# Editing a nanobody against an Adhaeribacter anti-sigma factor antagonist

The surface this nanobody comes to cover is a mostly helical face of an anti-sigma factor antagonist from Adhaeribacter, together with some adjoining loops. Every binding verdict here rests on computed assessments of predicted structures, and nothing has been measured.

The target sequence, possibly one domain of the protein: MELYHEIKAQAYVLILSGNLDGNNTGEIDNILKKAVKSKKKNVLVDCRNLKYISSAGLGVFLSNLPAFKEKAINLIFYGLRPGVRKVFSYLGLDAILTIKDNLEEEQYDVALT

The starting nanobody: QVQLVESGGGLVQAGGSLRLSCAASGYTSSIFLMGWFRQAPGKEREGVAAMSWSGDLTLYADSVKGRFTISRDKGKNTVYLQMDSLKPEDTATYYCAAIFNSDDVEAARQWGQGTQVTVSS

Co-folded model of the target and the binder:
Amino acid sequence: MELYHEIKAQAYVLILSGNLDGNNTGEIDNILKKAVKSKKKNVLVDCRNLKYISSAGLGVFLSNLPAFKEKAINLIFYGLRPGVRKVFSYLGLDAILTIKDNLEEEQYDVALT
Amino acid sequence: QVQLVESGGGLVQAGGSLRLSCAASGYTSSIFLMGWFRQAPGKEREGVAAMSWSGDLTLYADSVKGRFTISRDKGKNTVYLQMDSLKPEDTATYYCAAIFNSDDVEAARQWGQGTQVTVSS
């Protein structure tokens, strides 16, 4: 599991690579807390290189959502691979979390290319 | 393991209201979220509303925001779904679900038996 971040004009971008499970939650929790303090109104989770996520792994994002909601910060997942998307669907979270196939680069000032 | 028992489904006219209940028993301390899914005939099961077991997070599908309210009785292991301004499109079998923090996806979710909600026009 590799974790990177980038700070853009209107977004804090979290980049996930590999497998996310209960063994990685501490590292993700720490960076989500930094993202809340960043004063950005959008936190974007780049999942294009995310191969696997467990409910324990996804749970770290959900446990931080109250702080995001309090500060009106949008949490957005994008680039989900089919296998990872199935986990979101299996847990019923695909209808209640913000998931996008692609980002509108102009909207978030994110240079993905 | 936990056991989930749903109640409160029924037949109601459009614009009406129903309140669903889900009682959880067993090893409830391991629950991370509780919530409601629904499945209409010929459609996939979809999430409707969820709340954290601590009570500080509530989540809703866009199709039900402003009409449905999820809540929990602090003195009981019971979650409620208040459904107001019901539409024929809300007709489905409603399932209570418990979601656990687990690295095993198959162990991460348990369902109740389902309760039918039918909204007539």
């Amino acid at each position: 599991m590799e974790l990177y971040h980038e700070i853009k004009a209107q977004a804090y971008v979290l980049i996930l690579s590999g497998n996310l499970d209960g063994n990685n939650t501490g590292e993700i929790d720490n960076i989500l807390k930094k993202a809340v303090k960043s004063k950005k109104k959008n936190v974007l989770v780049d999942c294009r290189n995310l191969k696997y996520i467990s409910s324990a792994g996804l749970g770290v994002f959900l446990s931080n959502l109250p702080a995001f909601k309090e500060k009106a910060i949008n949490l957005i997942f994008y680039g989900l691979r089919p296998g990872v998307r199935k986990v979101f669907s299996y847990l019923g979270l695909d209808a209640i979390l913000t998931i996008k196939d692609n980002l509108e680069e102009e909207q978030y000032d994110v240079a993905l290319t | 393991q936990v056991q989930l028992v749903e109640s409160g489904g029924g037949l109601v006219q459009a614009g009406g209201s129903l309140r669903l209940s889900c009682a959880a028993s067993g090893y409830t301390s391991s629950i991370f979220l509780m919530g409601w899914f629904r499945q209409a005939p010929g459609k996939e099961r979809e999430g409707v509303a969820a709340m954290s077991w601590s009570g500080d997070l509530t989540l809703y599908a866009d199709s039900v925001k402003g009409r449905f309210t999820i809540s929990r009785d602090k003195g009981k292991n019971t979650v409620y779904l208040q459904m107001d301004s019901l539409k024929p499109e809300d007709t489905a079998t409603y399932y209570c679900a418990a979601i656990f923090n687990s690295d095993d996806v198959e162990a991460a979710r348990q369902w109740g038996q389902g309760t039918q909600v039918t909204v007539s026009s």

Residues are numbered sequentially along each chain, without an antibody numbering scheme. Each candidate makes one edit to the nanobody and is compared with the current lead, the best design so far.

## The binder's CDR3 loop

The first candidate, D103L, exchanges an acidic CDR3 residue for a hydrophobic one. The starting design has no reliable placement on the target, so the partners of D103 are unknown. The candidate underperforms in silico. Its placement is also uncertain, leaving no contacts to explain the result.

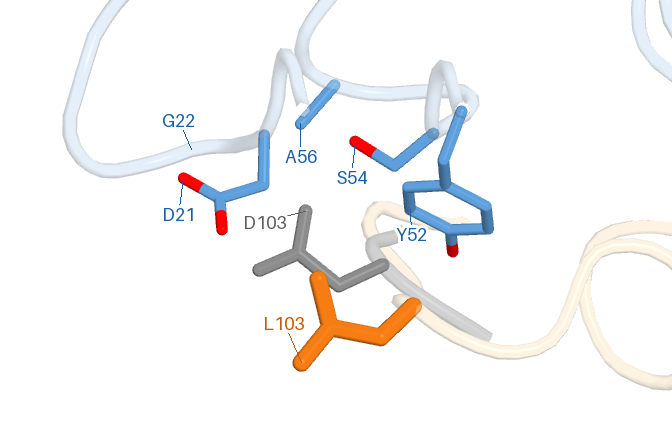
D103L near target D21, G22, Y52, S54 and A56, with the old side chain in gray, the new one in orange and target residues in blue. Only one of the repeated predictions is pictured each time, with dashes for its possible hydrogen bonds; the description keeps to bonds found in a majority of the models.

R109F puts an aromatic ring in place of a flexible, charged CDR3 side chain whose contacts are likewise unknown. Predicted affinity is lower. The complex remains poorly defined, and the starting design stays the lead.

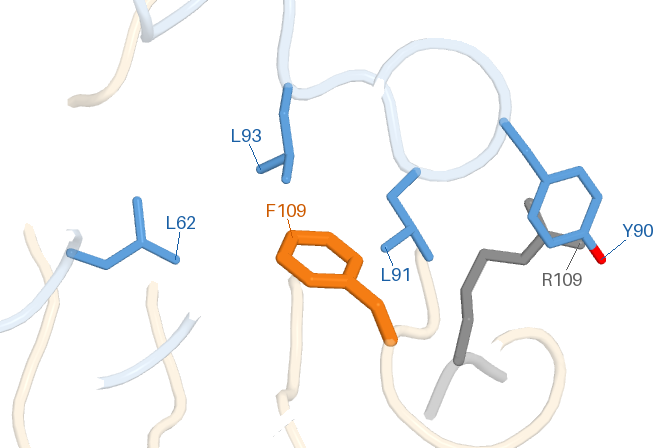
R109F shown with target L62, Y90, L91 and L93.

R109W tries a larger ring in place of the same arginine. This candidate is predicted to bind worse. Without a trustworthy pose, the structure cannot say why.

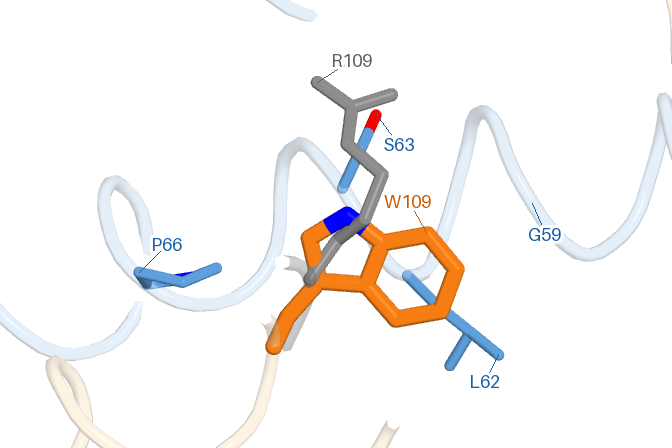
R109W with target G59, L62, S63 and P66, the old binder laid onto the new pose.

S102T adds a methyl group to a CDR3 serine that has no established partners, while keeping its hydroxyl. The result is a predicted gain. The nanobody now has a credible pose, in which the backbone of T102 hydrogen bonds to the backbone of target S55 and A56. Since these are main-chain bonds, the branched threonine may help by restricting the loop to a shape that presents them. S102T becomes the current lead.

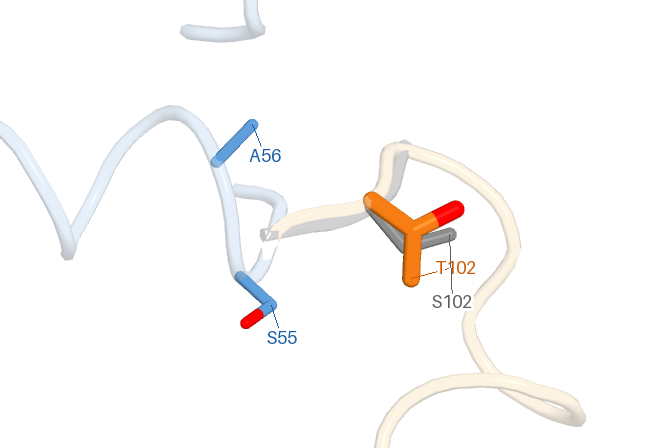
S102T beside target S55 and A56.

## CDR2 and the CDR3 side chains

L57I rearranges a CDR2 leucine that rests against target L62, L65 and P66. Predicted binding is reduced. Isoleucine keeps the contact with P66 but loses both target leucines. The two side chains are the same size, so the likely cause is shape: isoleucine branches next to the backbone, whereas leucine carries its fork farther out.

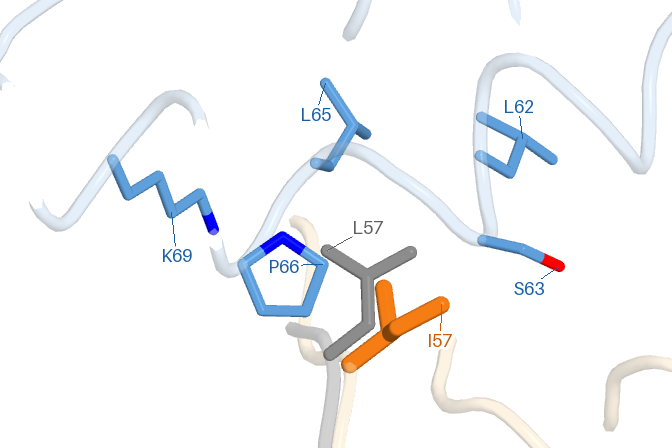
L57I among target L62, S63, L65, P66 and K69.

D103P edits a residue whose surroundings can now be read. The aspartate hydrogen bonds to target S54 and to the backbone of target G22, while its own backbone bonds to target Y52. It also leans on S54 and lies near the like charge of target D21. The candidate shows a large predicted loss, and no dependable pose survives. Proline lacks both a polar side chain and a backbone NH, so it probably cannot sustain this network.

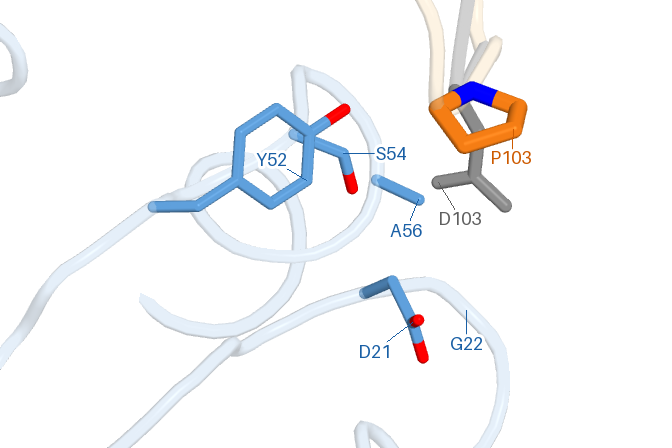
D103P with target D21, G22, Y52, S54 and A56.

R109Y replaces an arginine that, in the current lead, lies against target Y90 and hydrogen bonds to its backbone. Predicted affinity is far lower, and the binder's placement becomes uncertain. Taken with phenylalanine and tryptophan, this suggests that a bulky, rigid ring fits poorly here.

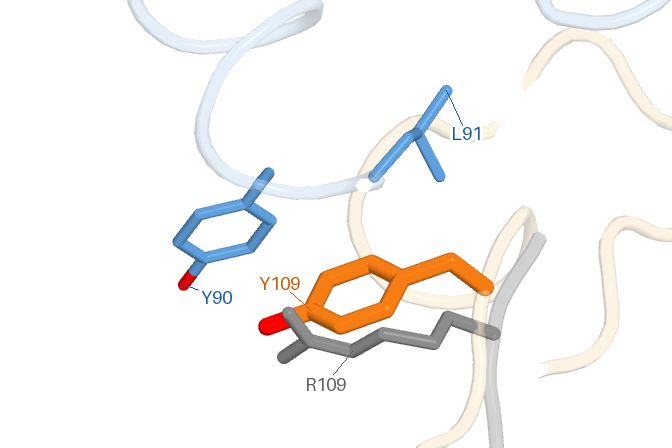
R109Y next to target Y90 and L91.

D103R reverses the charge of the aspartate that sits near target D21 and bonds to G22, Y52 and S54. It is predicted to bind much worse. The pose is no longer well defined, so there is no evidence of a salt bridge to D21. Arginine is probably too long for hydrogen bonds made at aspartate's reach, whatever its charge offers.

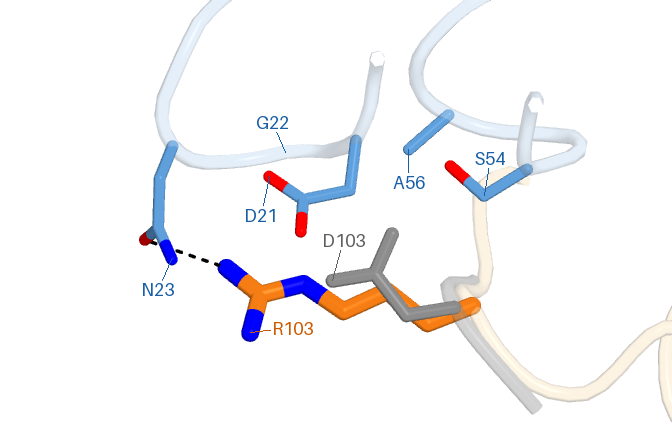
D103R with target D21, G22, N23, S54 and A56.

## Around target A56 and L62

N101L swaps a polar CDR3 residue that contacts target A56 for a hydrophobic one of similar shape. The candidate outperforms the current lead in silico by a wide margin. Leucine still touches A56, and new hydrogen bonds appear from the backbone of binder T102 to target S55 and from the backbone of binder V105 to target Y90. Leucine plausibly suits the alanine's methyl group better than an amide does and helps the loop settle. The lead now carries N101L/S102T.

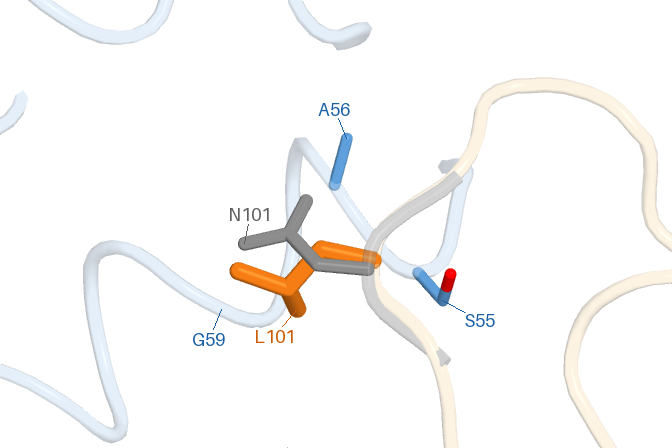
N101L beside target S55, A56 and G59.

L101S turns that leucine, resting on target A56, into a small polar residue. Predicted affinity drops. Serine only grazes target S55 and A56, which suggests that it leaves unfilled the space leucine occupies.

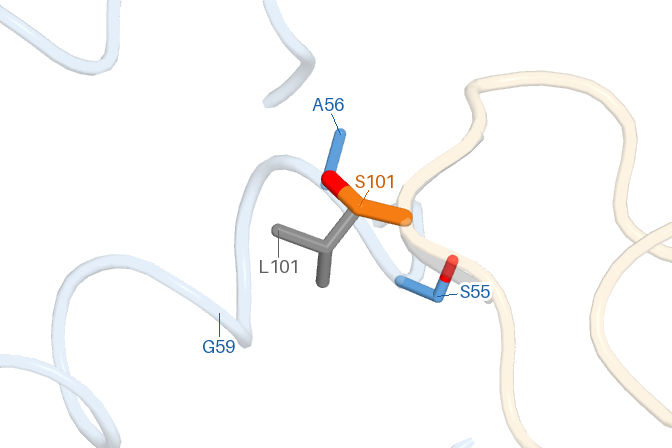
L101S near target S55, A56 and G59.

L33V shortens a CDR1 leucine that makes only faint contact with target L62 and L93. Predicted binding is sharply reduced. Valine still brushes L62 but no longer reaches L93. So small a contact change hardly explains the result; the leucine may also support the neighboring binder loops.

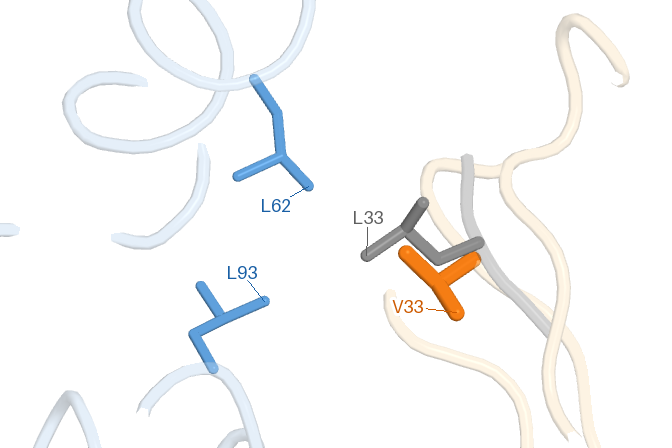
L33V with target L62 and L93.

## Beside target Y90 and L91

R109V puts a compact hydrophobic residue where arginine touches target Y90 and bonds to its backbone. Predicted binding is essentially unchanged. Valine nestles against target Y90 and L91, while the arginine's hydrogen bond and the one from binder V105 to Y90 both disappear. New packing may offset the lost bonds. Arginine therefore seems dispensable, and the aromatic results more likely reflect bulk than lost charge. The lead keeps R109.

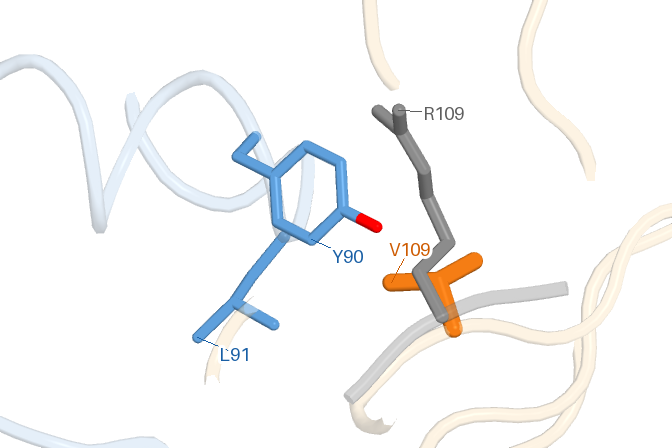
R109V beside target Y90 and L91.

A108T enlarges a CDR3 alanine that lightly touches target S55, Y90 and L91. This one underperforms in silico. Threonine presses against Y90 and L91, and binder L101 picks up target G59, but the bond from binder V105 to Y90 is lost. The added bulk may nudge the loop out of its preferred position, so closer contact need not mean a better fit.

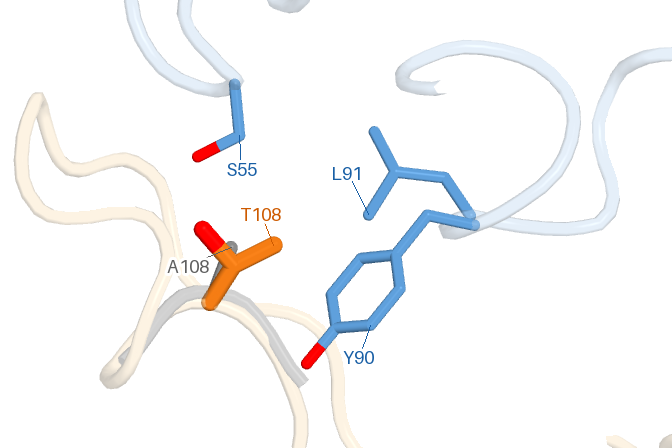
A108T with target S55, Y90 and L91.

## From the middle of CDR3 across to CDR2

L101I keeps the size and hydrophobicity of the leucine on target A56 but moves its branch point. The outcome is a predicted loss. Isoleucine still meets A56, while binder V105 gains contact with target Y52 and loses its bond to Y90. Branching beside the backbone may reshape the loop. The missing bond is unlikely to be the whole explanation, since R109V loses it at no apparent cost.

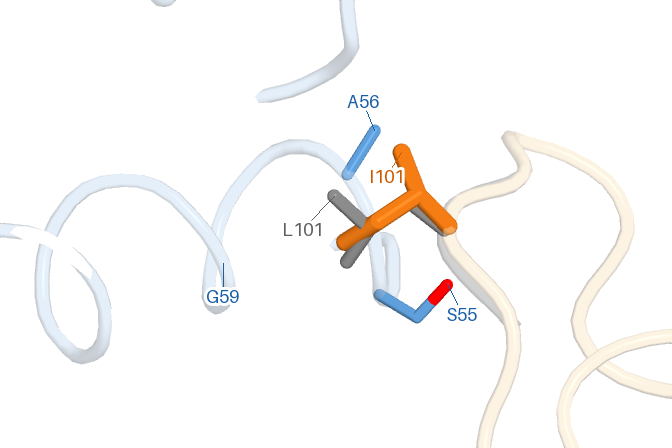
L101I near target S55, A56 and G59.

D103N removes the charge but keeps the shape of the aspartate that bonds to target G22, Y52 and S54 near D21. Predicted affinity is about the same. Asparagine preserves those hydrogen bonds and rests against D21 without the repulsion. A short polar side chain thus appears to matter more than charge, consistent with the leucine, proline and arginine results. D103 stays in the lead.

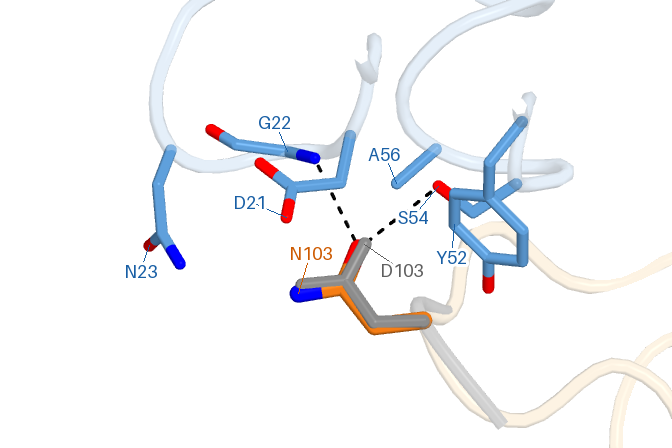
D103N with target D21, G22, N23, Y52, S54 and A56.

L101T replaces the leucine against target A56 with a smaller, branched, polar residue. The candidate is predicted to bind far worse. Contact with A56 persists, but the bond from binder V105 to target Y90 goes. Threonine combines the polarity of serine with the early branching of isoleucine, and it may pay for both.

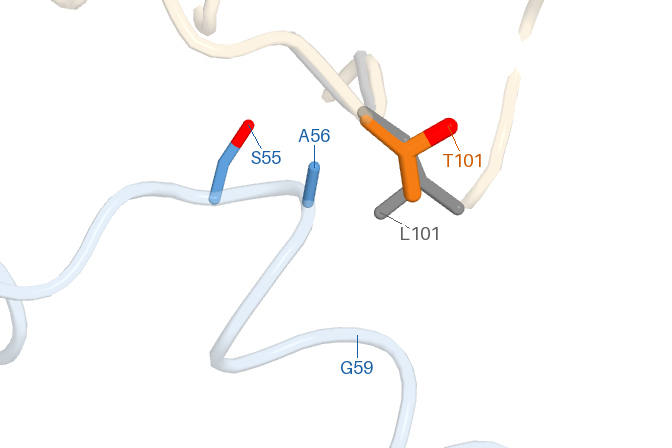
L101T beside target S55, A56 and G59.

D103P is now tried in the lead that includes N101L, where the aspartate still bonds to target G22, Y52 and S54. Predicted binding is greatly reduced. This time the pose is readable: proline retains only a backbone bond to Y52. The backbone-to-backbone bond between binder T102 and target S55 is lost, as is the bond from binder V105 to Y90. Instead, V105 meets target V87 and the backbone of binder E106 bonds to Y90. Proline appears both to strip the local network and to displace the loop.

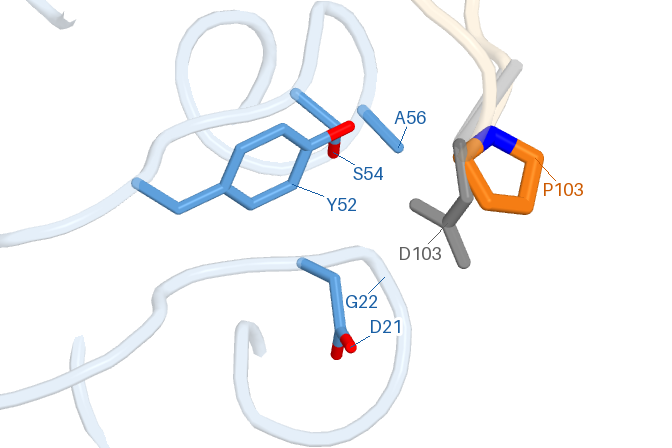
D103P in the lead carrying N101L, with target D21, G22, Y52, S54 and A56.

L59G removes the side chain of a CDR2 leucine that lies against target I96. Predicted binding is improved. The glycine only skims target A95 and I96, but binder L33 and A50 now contact I96, and binder Y60 forms a backbone-to-backbone hydrogen bond with A95. Binder F37 loses its contact with target L91, and binder T58 its backbone bond to target K69. The leucine probably acts as a spacer whose removal lets the surfaces close together. The edit is carried forward.

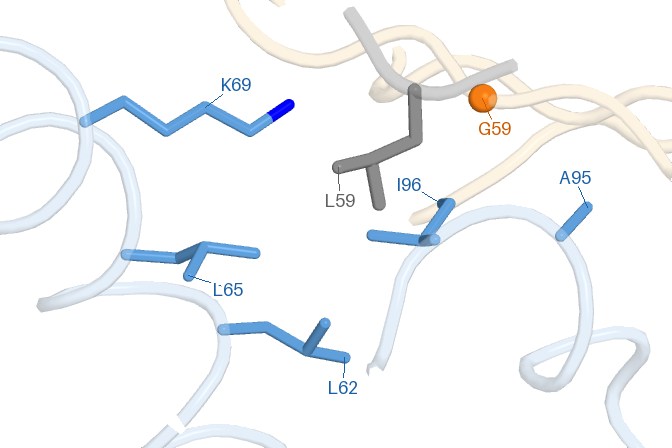
L59G with target L62, L65, K69, A95 and I96.

## The whole interface

The best design overall is L59G/N101L/S102T. It has a confidently modelled interface and is predicted to bind far better than the starting nanobody.

Its sequence: QVQLVESGGGLVQAGGSLRLSCAASGYTSSIFLMGWFRQAPGKEREGVAAMSWSGDLTGYADSVKGRFTISRDKGKNTVYLQMDSLKPEDTATYYCAAIFLTDDVEAARQWGQGTQVTVSS

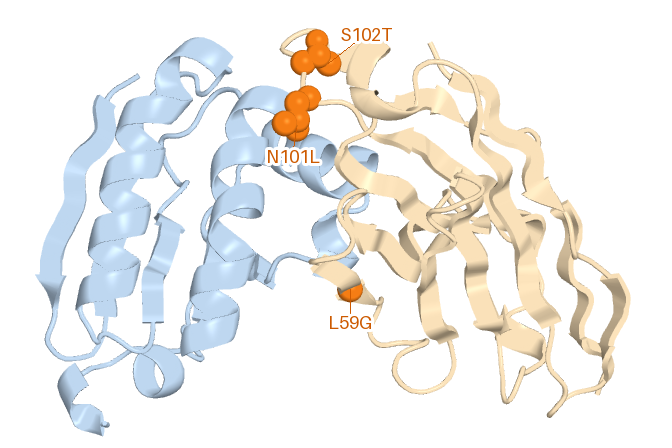
The whole final complex, with the target in pale blue, the binder in pale orange and the side chains that differ from the start as orange spheres.

The predictions favor a CDR3 that lays hydrogen bonds along target G22, Y52, S54, S55 and A56, many of them through its backbone. At binder position 102 they prefer threonine to serine. Position 103 needs a short polar residue, aspartate or asparagine, while leucine, arginine and proline are disfavored. At 101, leucine covers target A56 and G59 and is preferred to both polar residues and isoleucine.

Beside target Y90 and L91, the predictions favor modest bulk. Binder position 108 prefers alanine to threonine, and 109 accepts arginine or valine but none of the aromatic residues tried.

The target's other hydrophobic residues appear to call for well-shaped nonpolar partners. Binder L57 lies on target L65 and P66, and binder L33 on target I96; replacing either with the early-branching residue tried lowers predicted affinity. Binder F32, F37 and I99 add packing but are untested. At binder position 59, the predictions favor glycine over leucine, apparently leaving room for its neighbors to reach target A95 and I96.